The starting design is a 76-residue minibinder that lays two helices against its target, the growth inhibitor PemK from Sphingomonadaceae.

Target sequence: MPPPEPGDVINYIYLFAHEAAAGRDEGVKERPVLVIASDAMGVAVVPITTKGEARSSRSDRIPDPVARAMGLPRAGESHVVVNDVNDFDWRGHDVIDLKTGSFLYGRCPPTYFQKIVRAVQASAALITDRR

Starting binder sequence: NKNDKRAKELEYLSRAFESYAEHWIKETKKAFKENGGPTEEELKEFLRIVKSFEDNLGSLEKAIAEEKKKAEAERQ

Predicted complex (target, then binder):
Amino acid sequence: MPPPEPGDVINYIYLFAHEAAAGRDEGVKERPVLVIASDAMGVAVVPITTKGEARSSRSDRIPDPVARAMGLPRAGESHVVVNDVNDFDWRGHDVIDLKTGSFLYGRCPPTYFQKIVRAVQASAALITDRR
Amino acid sequence: NKNDKRAKELEYLSRAFESYAEHWIKETKKAFKENGGPTEEELKEFLRIVKSFEDNLGSLEKAIAEEKKKAEAERQ
Repeated sequence: MPPPEPGDVINYIYLFAHEAAAGRDEGVKERPVLVIASDAMGVAVVPITTKGEARSSRSDRIPDPVARAMGLPRAGESHVVVNDVNDFDWRGHDVIDLKTGSFLYGRCPPTYFQKIVRAVQASAALITDRR
Repeated sequence: NKNDKRAKELEYLSRAFESYAEHWIKETKKAFKENGGPTEEELKEFLRIVKSFEDNLGSLEKAIAEEKKKAEAERQ
């Protein structure tokens, strides 16, 4: 199974930094995540949340056309959290197939991908190592 | 040293930008060939996006250099 590429949106059991700080070592549920980096050293992802979940910190509301391109089921309600990152080795147990048989939601368009990576750069994101 | 760690993080993001750009450019050019070439509007948009990648990579390179300079200063 090939690893994802930067810009891919995949289905992943994400562990937020505050959950890890509270002593959890597993995420609560699967969700869409944006791959911001992927190479031999690992895969880095940021979580996509609903409006209520995004209240906590630095998030960016995904414009509806972009959310549709990314394959998200709730266009208009989706946010990318830019100050929280999970870093993991590919082939972990947290990547979950969708009903289609693939883990892939879609791909982030180039202009939005650049915006998000710059926002992650600017936010001094907390990185949770999932290895 | 905080500045060394930051430089490495920025290098990781820079490689991610490069990887995304290379893949996107390759796939877009392939689509153009399959469709008999781009329209004038498609070409204009393609070039605009390529320019944005170049600008963001240039900005990251400068930020990386700045962090490395700060890291050296901290060692003195």

On the binder's first helix, Y12 and A16 meet target strand residue A37, Y20 settles among target P6, G7, P110 and F113, and L13 and F17 cover V117 on a target helix. The second helix adds F53 against target P110, with S52 and N56 hydrogen-bonding to target Q114. All structures and binding outcomes here are computational estimates, and none has been measured. Each step mutates the working design, the best one so far.

## Step 1: Arginine at 17

What does F17->R do in the first helix?

It is predicted to diminish binding sharply. Phenylalanine rests against target Q114 and V117, whereas arginine keeps only V117. A flexible, charged side chain probably suits this partly nonpolar surface less well than a flat ring.

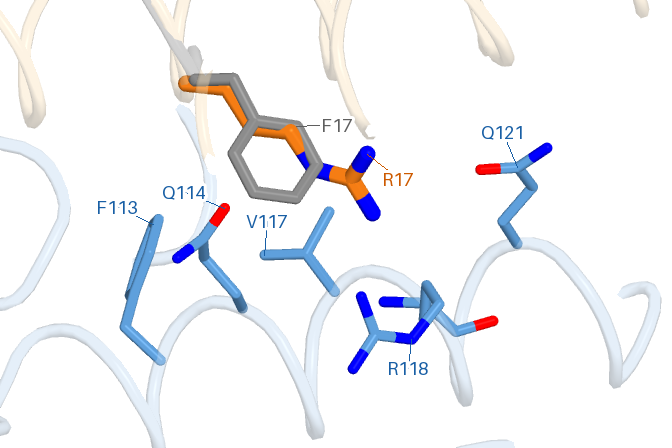
F17->R is shown with the old side chain in gray, the new one in orange, and target residues including Q114 and V117 in blue. Throughout, dashed lines are the polar contacts of just the one model drawn; a bond that most other predictions lack is treated as absent in the text.

## Step 2: Tyrosine at 17

How does F17->Y, which adds a hydroxyl to the ring, compare?

This variant is expected to be a much weaker binder. Tyrosine still touches target Q114 and V117, so the contacts do not explain the loss. The cost of partly burying a hydroxyl is one possibility.

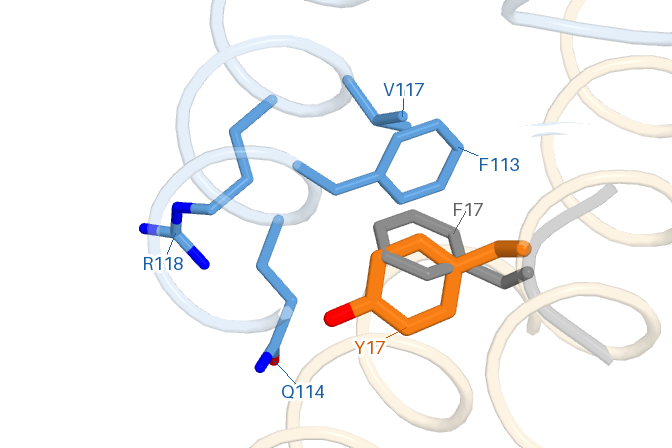
F17->Y beside target F113, Q114, V117 and R118.

## Step 3: Positions 17 and 20

What happens with F17->H + Y20->V?

The pair is predicted to diminish binding greatly, and the binder cannot be placed reliably. Valine lacks the reach of Y20 and the hydroxyl that can bond to the backbone of target C108, while histidine makes position 17 more polar. Either mutation could be responsible.

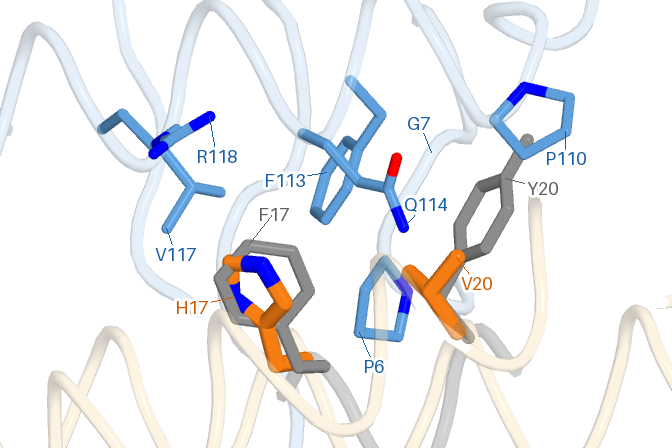
F17->H + Y20->V with target P6, P110, F113 and V117.

## Step 4: Branched side chains

Where does F17->I + I49->T, one mutation on each helix, lead?

A weaker binder is expected. T49 touches target P110 as isoleucine does, but I17 retains only target V117 and gives up Q114. The missing ring is a plausible cause, though threonine also offers less nonpolar surface.

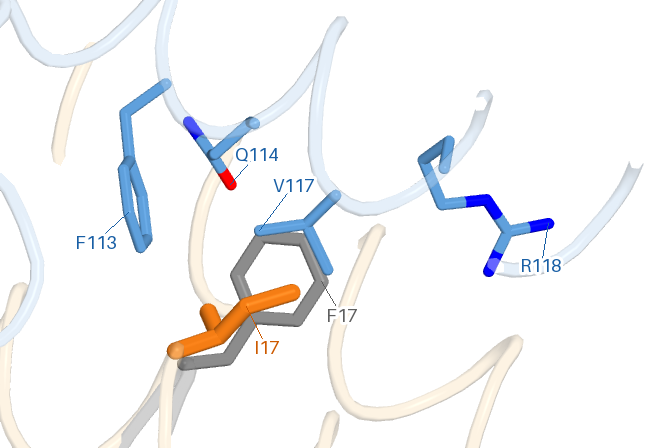
F17->I near target Q114 and V117.

## Step 5: Positions 17, 48, 53 and 56

What is the effect of F17->L + R48->D + F53->H + N56->D?

Together they are predicted to diminish binding severely. D56 keeps a hydrogen bond to target Q114 and gains a salt bridge to target R118. However, L17 only grazes the target, position 48 loses its faint contact with target T111, and both H53 and I49 come away from target P110. The new charge pair apparently cannot repay the lost packing.

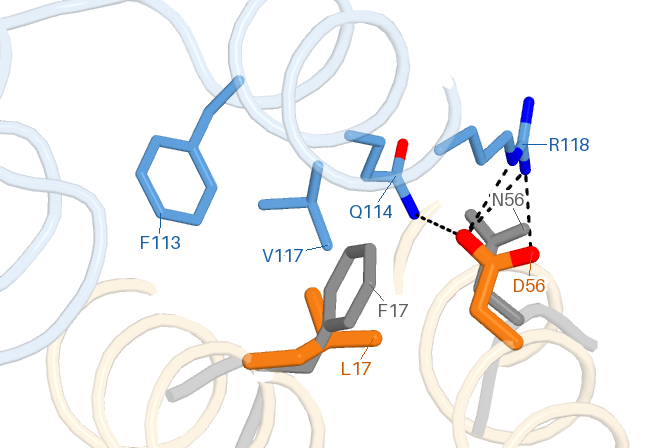
F17->L + N56->D facing target F113, Q114 and R118.

## Step 6: Along the first helix

How does L10->Y + Y12->R + R15->K + A16->V fare?

The result is expected to be a far weaker binder. R12 forms salt bridges with target D39 and D87, and Y10 and V16 keep their predecessors' partners. But K15 drops the bridge to target D39, and binder L13 and F17 both leave target V117. The bulkier valine may shift the helix, although its effect is not isolated.

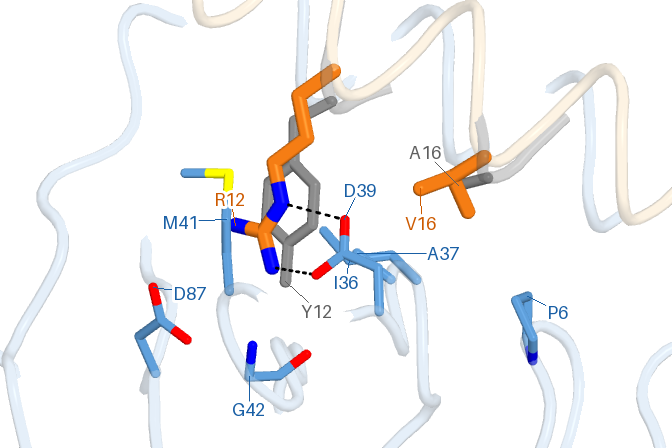
Y12->R + A16->V among target P6, A37, D39 and D87.

## Step 7: Positions 10 and 19

What comes of L10->Y + S19->M?

This pair is predicted to boost binding, and both mutations enter the working design. Position 10 still lies against target Q121 and position 19 against target P6, where larger side chains may cover more surface. Binder F17 gains target F113, while binder R6 loses its hydrogen bond to the target Q121 backbone. Neither mutation can be credited alone.

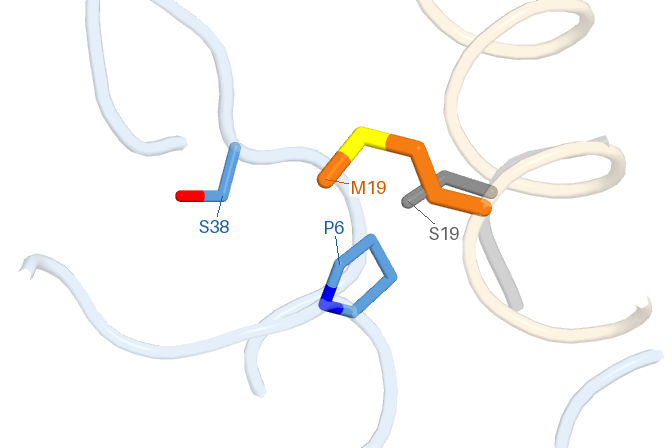
S19->M next to target P6 and S38.

## Step 8: Positions 13, 16, 20 and 52

How does the binder respond to L13->K + A16->R + Y20->F + S52->T?

It is expected to be a much weaker binder, with no dependable bound arrangement. Charges replace the nonpolar groups facing target V117, P6 and A37, and position 20 loses its hydrogen-bonding hydroxyl. Crowding by arginine at 16 is one of several possible causes.

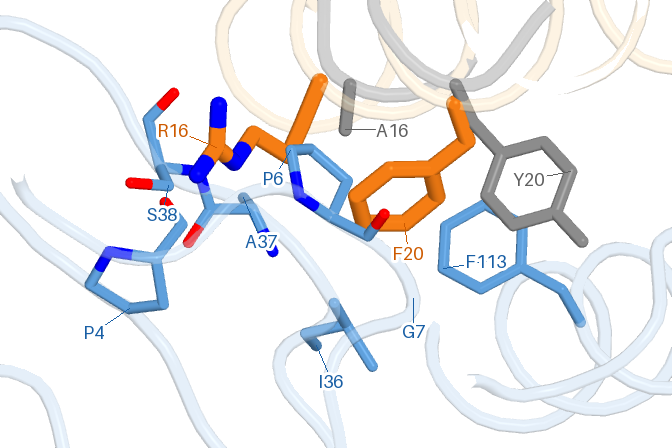
A16->R + Y20->F, overlaid on the earlier pose, with target P6, A37 and F113.

## Step 9: Positions 12, 16, 19 and 49

What follows from Y12->L + A16->M + M19->G + I49->H?

These mutations are predicted to diminish binding greatly, and the binder sits differently. L12 moves to target I127, without tyrosine's bonds to the target backbone. M16 trades target P6 and A37 for I36, V117 and V120, G19 hardly reaches the target, and H49 leaves target P110. Methionine may be too long for alanine's original niche.

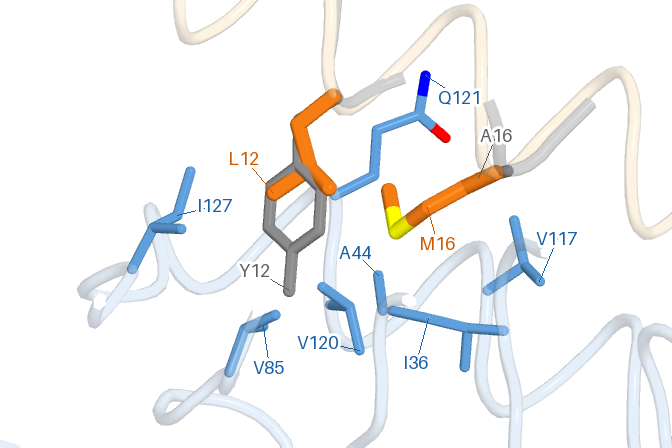
Y12->L + A16->M near target I36, V120 and I127, with the old binder overlaid on the new pose.

## Step 10: Positions 9, 10, 15 and 60

What about E9->L + Y10->Q + R15->K + L60->Q?

This combination is expected to be a weaker binder. L9 sits more firmly on target I127, Q10 hydrogen-bonds to target Q121, and Q60 leans on that same residue. Those gains seem outweighed as position 15 loses its salt bridge to target D39 and binder L13 and F17 lose target V117.

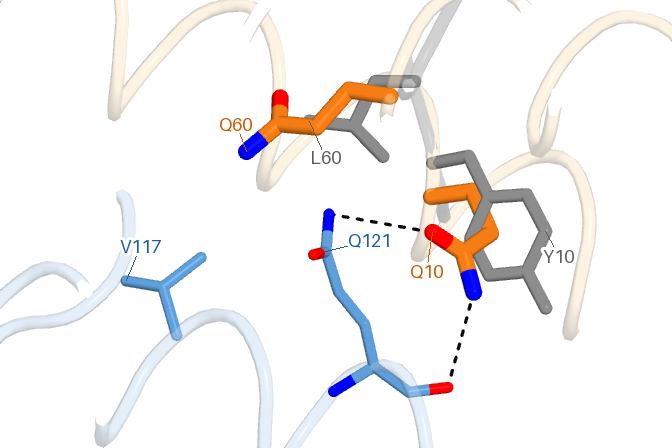
Y10->Q + L60->Q around target V117 and Q121.

## Step 11: Positions 10, 13, 17 and 53

What does Y10->E + L13->M + F17->Y + F53->L bring?

The set is predicted to diminish binding steeply and leaves the binder's placement uncertain. All the replaced residues face the target helix running through P110 and Q121. F17->Y is costly alone in step 2, so it probably contributes here.

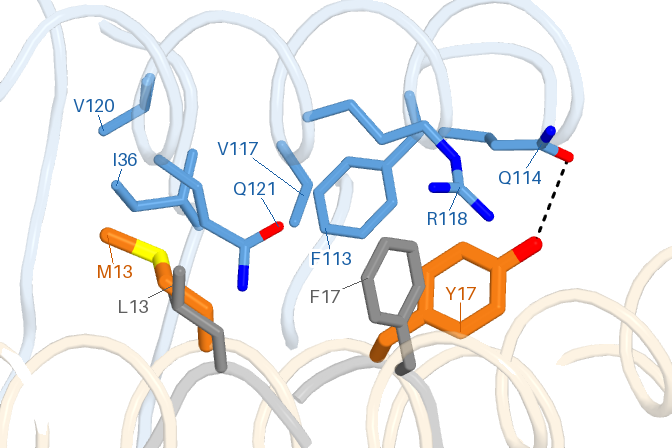
L13->M + F17->Y with target F113, V117 and Q121.

## Step 12: Arginine at 12

What does Y12->R do by itself?

A far weaker binder is expected, and no reliable complex emerges. Y12 lies against target A37, D39 and A44 and hydrogen-bonds to the backbone of target G42 and V43. In this setting arginine apparently cannot replace that fit, despite the acidic residue nearby.

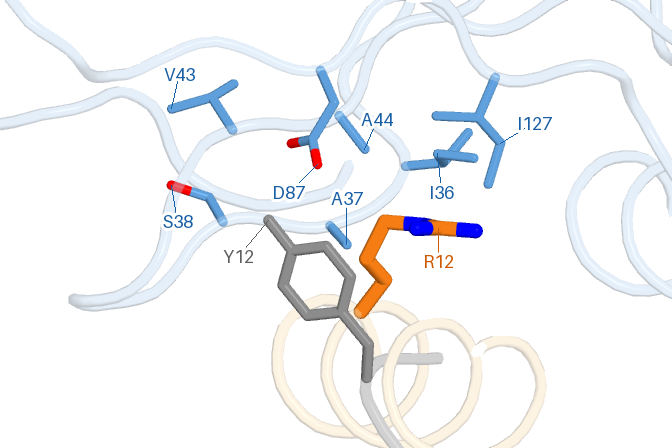
Y12->R, superimposed on the earlier pose, beside target A37, V43, A44 and D87.

## Step 13: Glycine at 52

How does S52->G affect binding?

It is predicted to leave binding essentially unchanged, and the working design keeps serine. Hydrogen bonds to target Q114 from binder positions 52, 53 and 56 disappear, while the backbone of binder I49 supplies a new one. This suggests that the target glutamine can switch partners at little cost.

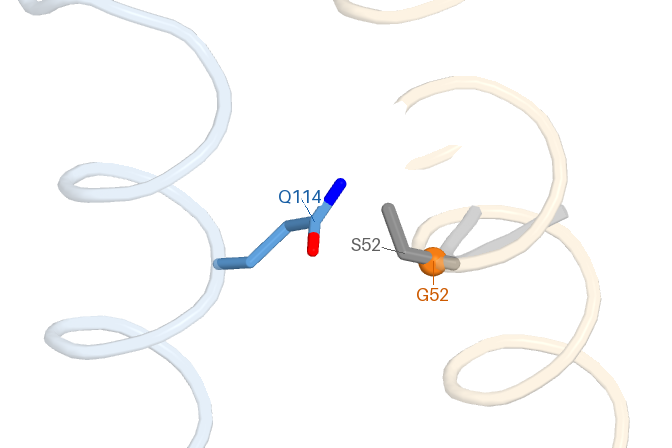
S52->G opposite target Q114.

## Step 14: Glutamine at 56

What happens when N56->Q lengthens an amide on the second helix?

The mutation is predicted to boost binding and joins the working design. Asparagine hydrogen-bonds to target Q114 and merely touches R118. Glutamine bonds to both, and to the Q114 backbone, probably thanks to its extra reach. Elsewhere, binder Y20 gains a bond to the target P109 backbone and binder L13 meets target V120, although packing against target V117 and the salt bridge to target D39 lapse.

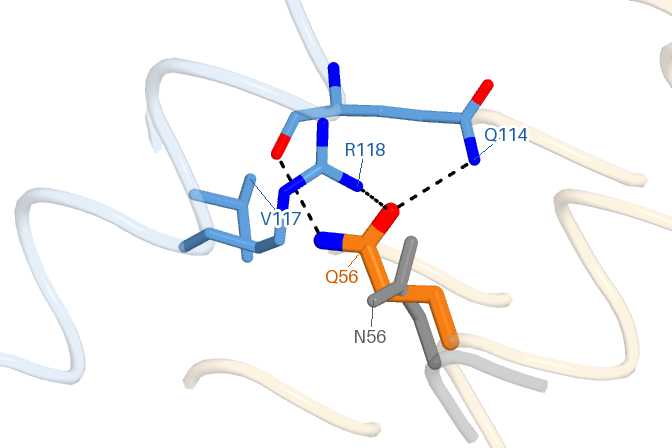
N56->Q alongside target Q114, V117 and R118.

## Step 15: Positions 12 and 54

How does Y12->R + E54->T turn out?

The variant is expected to be a much weaker binder, and its position on the target is unresolved. Binder E54 has no lasting target contact, so suspicion falls on removing Y12 from target A37 and G42, in line with step 12.

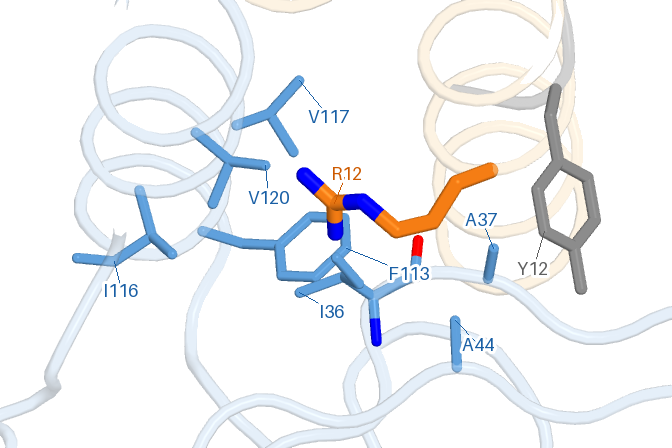
Y12->R, placed on the earlier pose, near target I36, A37 and A44.

## Step 16: Positions 12, 16, 19 and 35

What results from Y12->R + A16->G + M19->S + N35->A?

This is expected to be a stronger binder, and it becomes the working design. R12 keeps tyrosine's contacts with target A37 and G42, adds M41, and forms salt bridges with D39 and D87, despite the target's positive R131 nearby. Binder R15 regains target D39, and binder F17 regains target V117. G16 only brushes the surface alanine occupied, S19 stays on target P6, and position 35 remains out of contact.

Arginine at 12 fares badly in the variants with alanine or valine at 16, so glycine may give the helix room to seat it. No step isolates that effect.

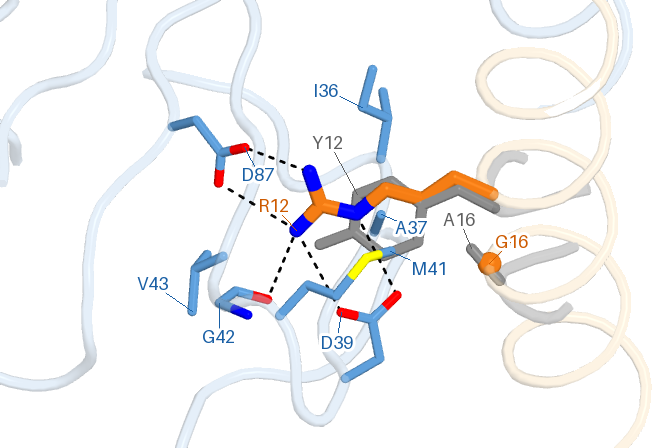
Y12->R + A16->G among target A37, D39, M41, G42 and D87.

## The resulting design

The best design overall comes from step 16 and is expected to be a far stronger binder than the start. It carries L10->Y + Y12->R + A16->G + N35->A + N56->Q, with position 19 back to serine.

Final binder sequence: NKNDKRAKEYERLSRGFESYAEHWIKETKKAFKEAGGPTEEELKEFLRIVKSFEDQLGSLEKAIAEEKKKAEAERQ

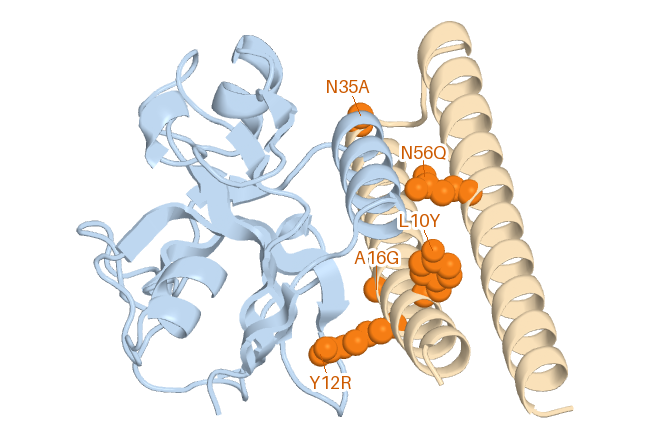
The whole final complex, with the target in pale blue, the binder in pale orange and side chains that differ from the start as orange spheres.

## What this target wants

The predictions favor an aromatic and nonpolar center: binder F17 against target F113, Q114 and V117, and binder Y20 between target P6 and P110, bonding to the nearby loop backbone. Binder L13, W24, I49 and F53 extend that surface, though only F17 in this center is tested alone.

Around it, they favor glutamine at binder position 56 to reach target Q114 and R118, and a very small residue at 16. Arginines at 12 and 15 suit the target's acidic D39 and D87 patch, but R12 is favored only in the combination that includes G16; otherwise tyrosine is the safer choice. The side chain at binder position 52 appears dispensable.

They disfavor polar or charged replacements for F17, combinations that enlarge position 16, and new salt bridges or hydrogen bonds that come with a broad loss of nonpolar packing.